The starting design is an 80-residue helical minibinder that lies against shikimate kinase from Cytophagales, mainly through its first and fourth helices.

Target sequence: MKIYLIGMPGSGKTTLGRQLAEELLLLFVDLDKEIERQEGKSISQIFAEQGEDYFRQVESRLLTEWASSTKGFVMATGGGAPCFYNGMDTILKTGFSIFLDVPVSELLARLDRKTDRPLLHAADAAERREKITTMSHVRQPIYATANVTIHNADLPALLKAIHLKN

Starting design: MKKKVKLNKEQFAFLLAYSIASENNGGDLKKAKAIAIAVVKAIFGKGYKLKGTDKDYDELIKNKDALQSFKDFLAEVDSD

Predicted complex (target, then binder):
Amino acid sequence: MKIYLIGMPGSGKTTLGRQLAEELLLLFVDLDKEIERQEGKSISQIFAEQGEDYFRQVESRLLTEWASSTKGFVMATGGGAPCFYNGMDTILKTGFSIFLDVPVSELLARLDRKTDRPLLHAADAAERREKITTMSHVRQPIYATANVTIHNADLPALLKAIHLKN
Amino acid sequence: MKKKVKLNKEQFAFLLAYSIASENNGGDLKKAKAIAIAVVKAIFGKGYKLKGTDKDYDELIKNKDALQSFKDFLAEVDSD
């Protein structure tokens, strides 16, 4: 069984994904952590040293490798993983996808608590809101193709969605 | 040289949609530009008129400092 959590950064994919994997006795995979492990450096360093195109290629390759494996898992996808190199098609073909739809105001609140974001924190509040809203709108048509969309998700809602798919 | 370029909402939306479309279409840059313009029009509402001309977008995708400013912001948000 392969389960993919999809959504913007700050939507709770990692926290809820880890809880769901524990409940289902499945592997938990954080795709961003897998990229960092594979590359031996942080995602920020990958962007700075090798660029976005390279990062998206690694992201796509690792997504495809996990999707093609015989392993069951719950994966917290990176915010861009469904969007680039037709990653959403790979997700839909290989497992059950859940879009965690979180309001932009909540995404901003969660992202603001991260102190290692100098560019995000240097932008004024209106500029941050505008850019995160824009990112959400550009990505929404892709995220919305998930098998299920859940607003304000919690673990019981995730479990219910998985039980009902069968 | 690191120059911060401030992107307006139309330019930011365009670069994001362009980067997605470019990677989803094997690097076909003409197709990626057309898709990105269509996405920008769609997300700002029916009847939205672009403030940028076709030439402005050609210049934007060639502007290394604008691309770097966009990519730096994207990396910060997506490196969750």
């Amino acid at each position: 069984m392969k389960i993919y959590l999809i959504g913007m950064p700050g939507s709770g994919k990692t926290t809820l994904g880890r809880q769901l994997a524990e409940e289902l006795l499945l592997l938990f995979v954080d795709l961003d952590k897998e990229i960092e492990r594979q590359e031996g450096k942080s995602i920020s360093q990958i962007f700075a040293e090798q660029g976005e195109d390279y990062f998206r290629q690694v992201e796509s390759r690792l997504l495809t490798e996990w999707a093609s494996s015989t392993k069951g898992f719950v994966m917290a996808t990176g915010g861009g993983a469904p969007c680039f190199y037709n990653g959403m098609d790979t997700i839909l073909k290989t497992g059950f996808s859940i879009f965690l739809d979180v309001p932009v105001s909540e995404l901003l609140a969660r992202l603001d608590r991260k102190t290692d974001r100098p560019l995000l924190h240097a932008a004024d509040a209106a500029e941050r809101r505008e850019k995160i809203t824009t990112m959400s709108h550009v990505r929404q048509p892709i995220y919305a193709t998930a098998n299920v969309t859940i607003h304000n998700a919690d673990l019981p809602a995730l479990l219910k969605a998985i039980h009902l798919k069968n | 040289m690191k120059k911060k370029v401030k992107l307006n909402k139309e330019q930011f939306a365009f670069l994001l949609a362009y980067s997605i479309a470019s990677e989803n279409n094997g690097g076909d840059l003409k197709k990626a530009k057309a898709i990105a313009i269509a996405v920008v029009k769609a997300i700002f509402g029916k009847g939205y008129k672009l403030k940028g001309t076709d030439k402005d977008y050609d210049e934007l995708i060639k502007n290394k400092d604008a691309l770097q400013s966009f990519k730096d912001f994207l990396a910060e948000v997506d490196s969750d």

Binder helix 1 runs from the target helix bearing Met135 to the target loop spanning Cys83 to Asn86. Helix 4 adds hydrophobic packing and salt bridges to the target's Arg56 and Arg139. Every structure and outcome here is a model's prediction, and none is a laboratory measurement. Each round makes substitutions in the template, the best binder so far.

## Round 1: position 24

What happens with isoleucine in place of Asn24, in helix 1?

Result: Predicted affinity is lower. Asn24 hydrogen-bonds to the backbone of target Cys83, Tyr85 and Asn86. Isoleucine's side chain cannot do this and finds no lasting contact, which probably explains the decline.

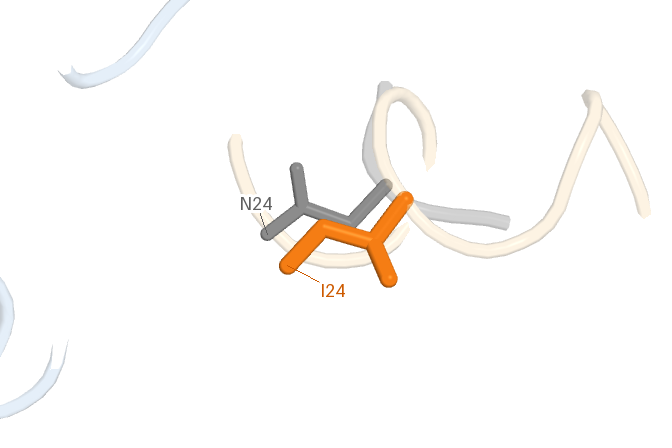
Isoleucine in place of Asn24, with the old binder overlaid on the new pose: old side chains are gray, new ones orange and target residues blue, though none is close enough to appear here. Throughout, dashed lines are the polar contacts of just the one model drawn; only those that persist from model to model count as bonds in the text.

## Round 2: positions 6, 24, 78 and 80

What about arginine in place of Lys6, leucine of Asn24, methionine of Asp78 and histidine of Asp80?

Result: This is a far poorer predicted binder. Arg6, in a loop, gains salt bridges to target Asp124 and Glu127. However, Asn24's hydrogen bonds disappear, as do Asp78's bridges to target Arg56 and Arg139 and Asp80's to target Lys114 and Arg117. These losses plausibly outweigh the gain.

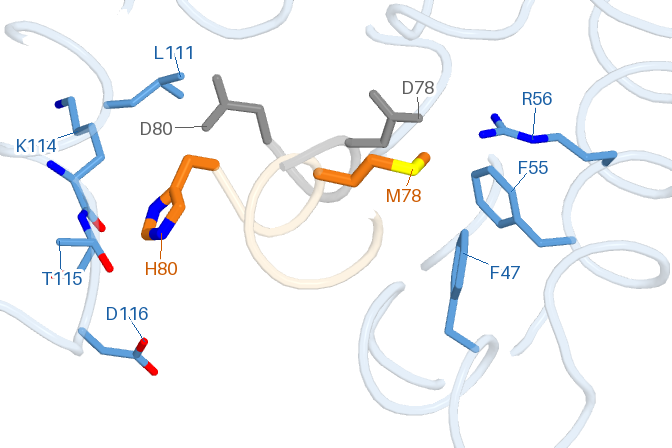
Methionine and histidine in place of Asp78 and Asp80, near target Phe47, Arg56, Lys114 and Thr115.

## Round 3: position 64

Does proline in place of Lys64, in helix 4, matter?

Result: It is predicted to be harmless, and the template stays. Proline can disrupt helices, but neither residue keeps a contact with the target, perhaps explaining the indifference.

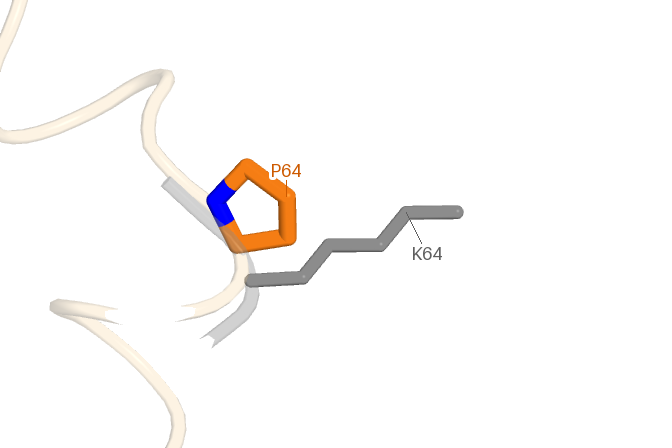
Proline in place of Lys64, with no target residue near enough to draw.

## Round 4: position 77

How does tryptophan in place of Val77, in helix 4, fare?

Result: It is predicted to destabilize the complex. Valine nestles among target Pro9, Ile132 and Met135. Tryptophan keeps only Ile132 and reaches target Leu119, suggesting that it is too bulky for valine's niche.

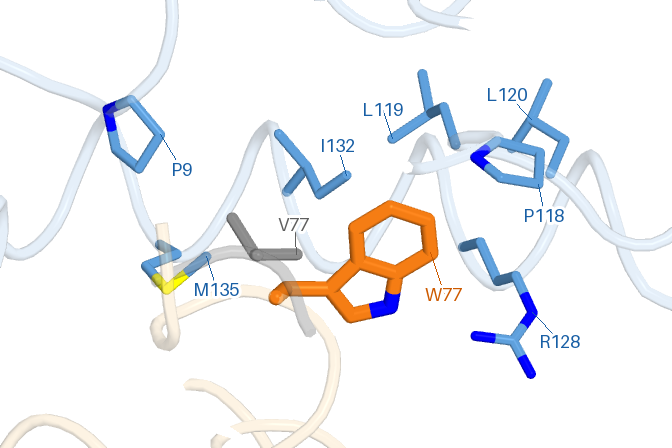
Tryptophan in place of Val77, among target Pro9, Leu119, Ile132 and Met135.

## Round 5: positions 23, 24, 75 and 78

What follows from leucine in place of Glu23, isoleucine of Asn24, and histidine of both Ala75 and Asp78?

Result: Predicted affinity is much lower. Leu23 still rests on target Phe84 and Tyr85, and His75 on target Phe47. His78 hydrogen-bonds to target Asp32, but Asp78's salt bridges and Asn24's hydrogen bonds are again gone, likely at considerable cost.

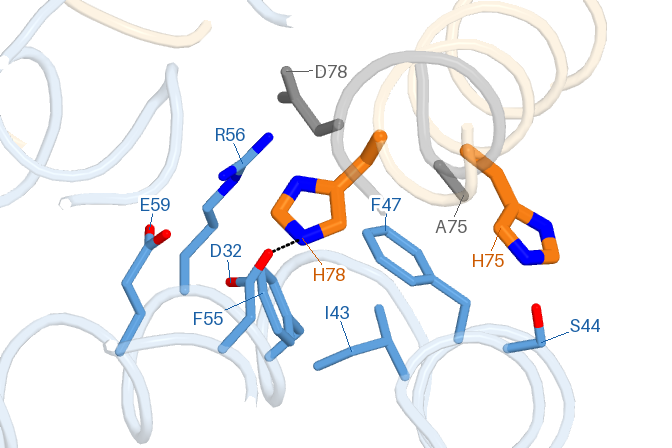
Histidines in place of Ala75 and Asp78, near target Asp32, Ser44, Phe47 and Arg56.

## Round 6: position 24

Can threonine, a small polar residue, serve in place of Asn24?

Result: The variant is inferior by the score. Threonine only grazes target Asn86 and makes none of the backbone hydrogen bonds. Polarity alone seems insufficient without the reach and geometry of asparagine's amide.

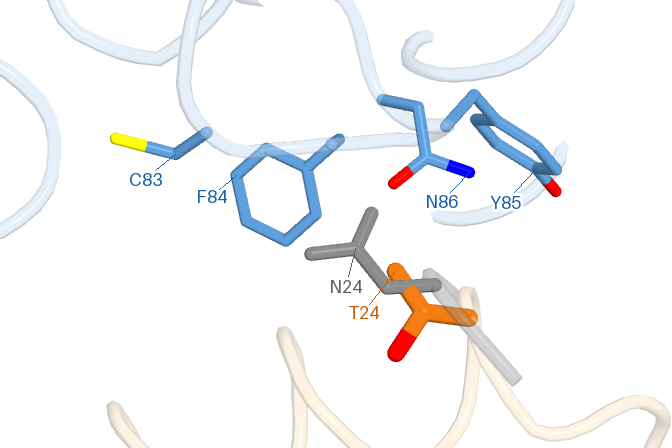
Threonine in place of Asn24, beside target Cys83, Phe84, Tyr85 and Asn86.

## Round 7: positions 23, 24, 71 and 77

What comes of proline in place of Glu23, histidine of Asn24, arginine of Lys71 and isoleucine of Val77?

Result: Together they are predicted to be harmful. Ile77 keeps valine's contacts, but Pro23 loses target Phe84, His24 loses the backbone hydrogen bonds, and Arg71 loosens its hold on target Glu52. Proline may also strain helix 1, though no single cause can be isolated.

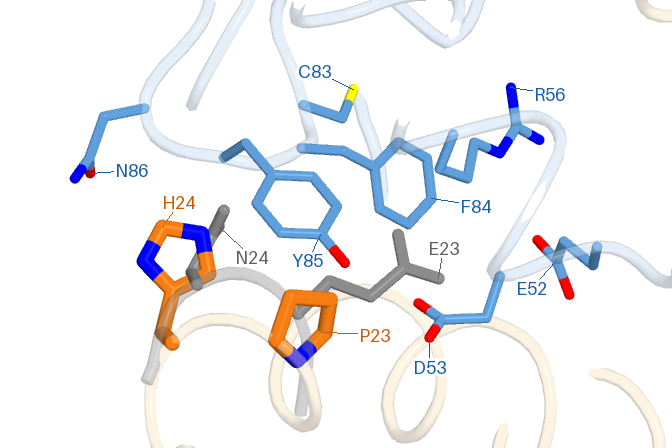
Proline and histidine in place of Glu23 and Asn24, near target Asp53, Phe84, Tyr85 and Asn86.

## Round 8: positions 20, 23, 70 and 73

How about phenylalanine in place of both Ile20 and Glu23, leucine of Phe70 and tyrosine of Phe73?

Result: The design is far inferior by the score. Phe20 adds contacts with target Val138 and Arg139, Phe23 presses on target Asp53, and Tyr73 trades target Leu119 for Met135. Position 70 stays out of contact. The new rings may crowd the interface, but the contacts do not clearly explain so large a drop.

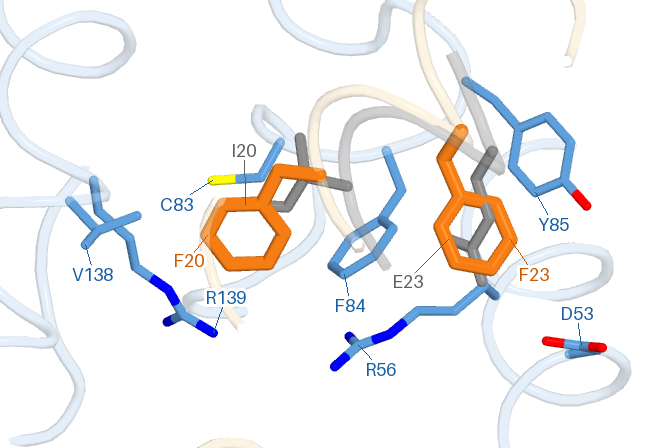
Phenylalanines in place of Ile20 and Glu23, near target Asp53, Phe84, Val138 and Arg139.

## Round 9: position 19

What does aspartate in place of Ser19, in helix 1, do?

Result: Predicted affinity is higher, and Asp19 joins the template. Serine only brushes target Phe84, whereas aspartate packs against it. Nearby, binder Leu16 gains contact with target Thr134, and binder Ile20 with target Ile142. Closer seating of the helix may outweigh the repulsion expected from target Glu52 and Asp53.

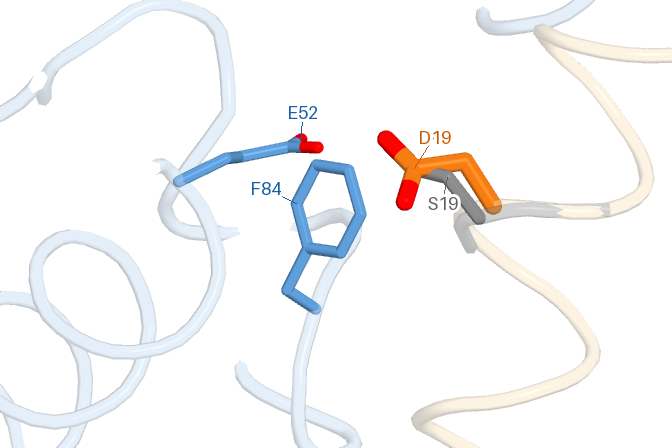
Aspartate in place of Ser19, beside target Glu52 and Phe84.

## Round 10: position 73

Does leucine in place of Phe73, in helix 4, make a difference?

Result: Predicted affinity is about the same, so Phe73 stays. Both side chains lie against target Leu120 and Lys131, suggesting that an aromatic ring is optional here.

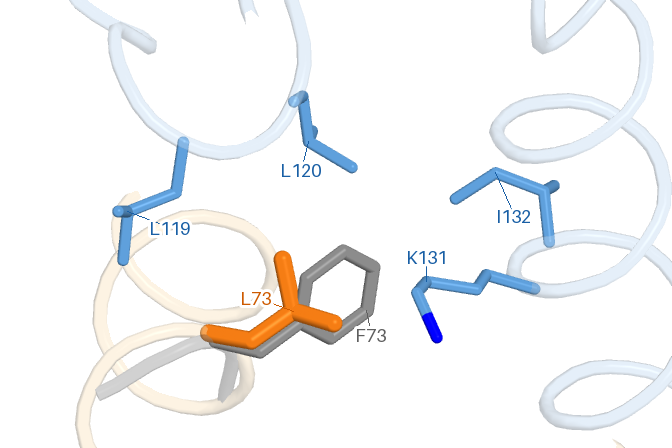
Leucine in place of Phe73, near target Leu119, Leu120, Lys131 and Ile132.

## Round 11: position 20

And leucine in place of Ile20, in helix 1?

Result: It makes a poorer predicted binder. Leucine retains target Cys83 and Phe84 but loses target Ile142. Since these side chains are isomers, shape probably makes the difference.

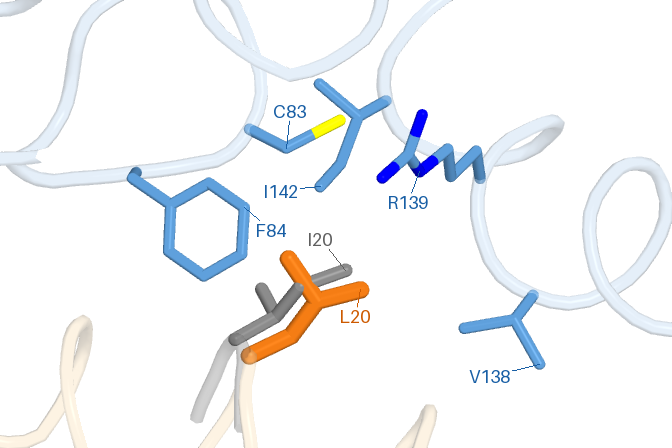
Leucine in place of Ile20, near target Cys83, Phe84 and Ile142.

## Round 12: position 23

What if a charge is reversed, with lysine in place of Glu23?

Result: The substitution is predicted to stabilize the complex and enters the template. Glutamate sits near target Asp53, a like charge. Lysine forms salt bridges with target Glu52 and Asp53 while still lying along target Phe84 and Tyr85. Charge complementarity is the likely reason, despite some contacts lost at binder Glu76.

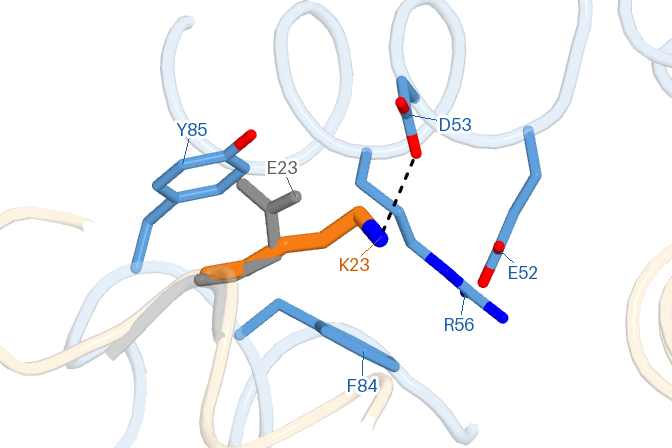
Lysine in place of Glu23, among target Glu52, Asp53, Arg56, Phe84 and Tyr85.

## Round 13: positions 12, 22, 34 and 43

What happens with leucine in place of both Phe12 and Ser22, lysine of Ala34 and valine of Ile43, across helices 1 and 2?

Result: This is a better predicted binder, and all four substitutions carry forward. Leu12 keeps target Lys131 and Thr134, Val43 keeps target His137 and Val138, and positions 22 and 34 have no regular target partner. The contacts do not explain the gain, and no substitution can be credited alone.

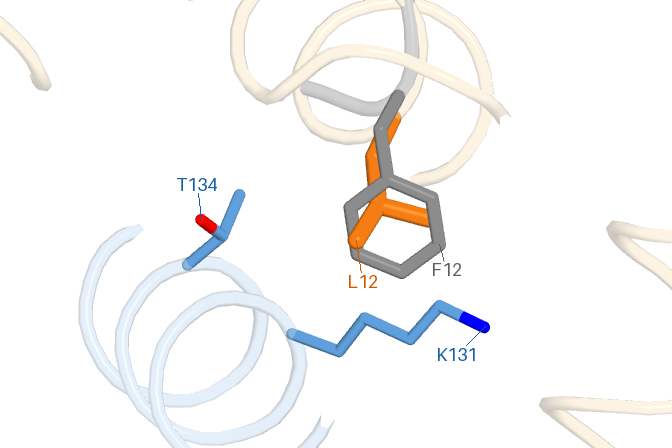
Leucine in place of Phe12, beside target Lys131 and Thr134.

## Round 14: position 4

How does tyrosine fare in place of Lys4, in the binder's opening loop?

Result: The two are about level by the score, and Lys4 stays. Tyrosine removes a like charge near target Lys131 and hydrogen-bonds to it and to target Glu127. Competition with water may make such bonds worth little.

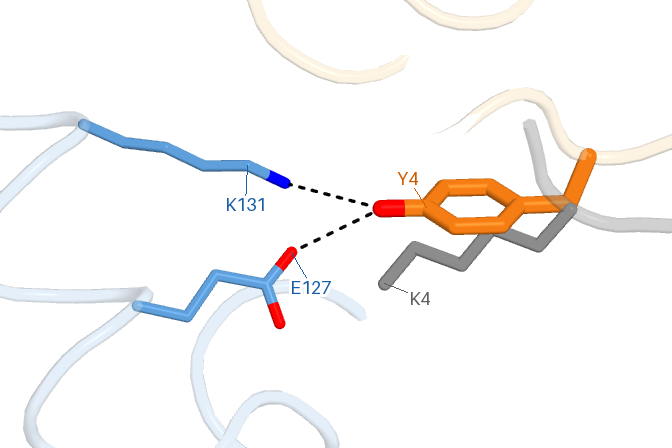
Tyrosine in place of Lys4, beside target Glu127 and Lys131.

## Round 15: position 9

What about threonine in place of Lys9, in helix 1?

Result: It is predicted to be neutral and is not adopted. Both residues touch target Glu130, and threonine's added hydrogen bond to it brings no evident benefit.

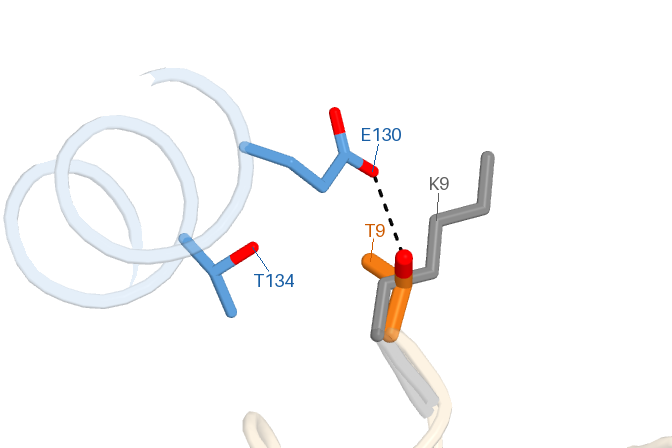
Threonine in place of Lys9, near target Glu130 and Thr134.

## Round 16: position 6

Does serine in place of Lys6 change anything?

Result: Predicted affinity hardly moves, and the template stands. Either loop residue merely skims target Glu127, so there is probably little to lose.

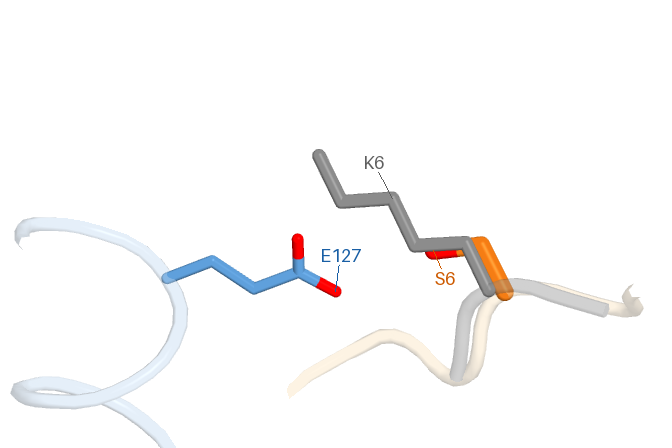
Serine in place of Lys6, near target Glu127.

## Round 17: positions 39, 75, 78 and 80

What follows from leucine in place of Val39, phenylalanine of Ala75, tryptophan of Asp78 and histidine of Asp80?

Result: The combination is predicted to be harmful. Leu39, in helix 2, sits more loosely on target Val138, Phe75 adds target Ser44, and His80 makes only glancing contact. Trp78 lies against target Asp32, Ile43, Phe47 and Phe55 but gives up the arginine salt bridges, a loss that packing apparently cannot repay.

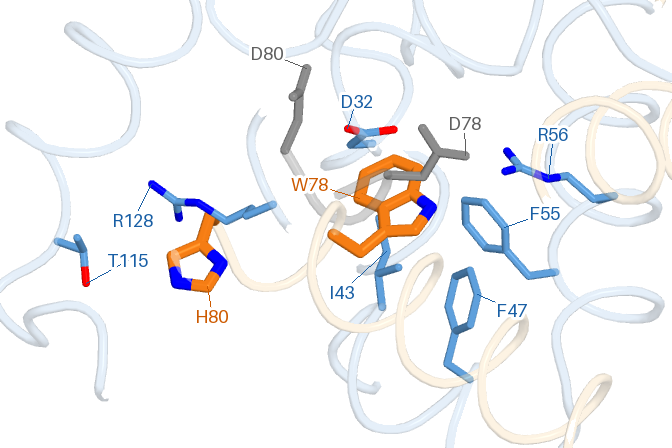
Tryptophan and histidine in place of Asp78 and Asp80, near target Asp32, Phe47, Arg56 and Thr115.

## What this target wants

The best design comes from round 13 and is a far better predicted binder than the start. It carries Leu12, Asp19, Leu22, Lys23, Lys34 and Val43.

Final design: MKKKVKLNKEQLAFLLAYDIALKNNGGDLKKAKKIAIAVVKAVFGKGYKLKGTDKDYDELIKNKDALQSFKDFLAEVDSD

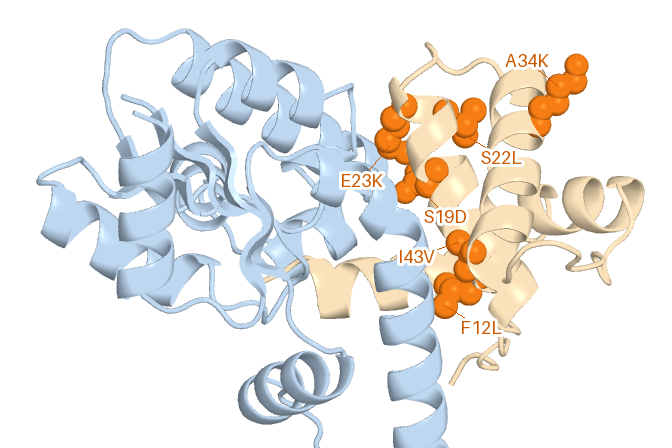
The final complex, with the target pale blue, the binder pale orange and side chains that differ from the start as orange spheres.

The predictions favor three polar anchors on the binder: Lys23 facing target Glu52 and Asp53, Asn24 bonding to the target's loop backbone, and Asp78 paired with target Arg56 and Arg139. The case for Asp78 is less direct, since it changes only alongside other positions. Asp19, against target Phe84, is also favored despite its acidic neighbors.

Around these anchors, the predictions prefer hydrophobic side chains that fit: isoleucine at 20, a compact valine at 77, and phenylalanine or leucine at 73. Binder Leu12, Leu16, Val39 and Val43 cover the target helix from Lys131 to Val138. Extra hydrogen bonds from positions 4 and 9 bring no predicted gain. The models argue against replacing Asn24, putting an acid at 23 or tryptophan at 77, and trading Asp78's charge for bulk.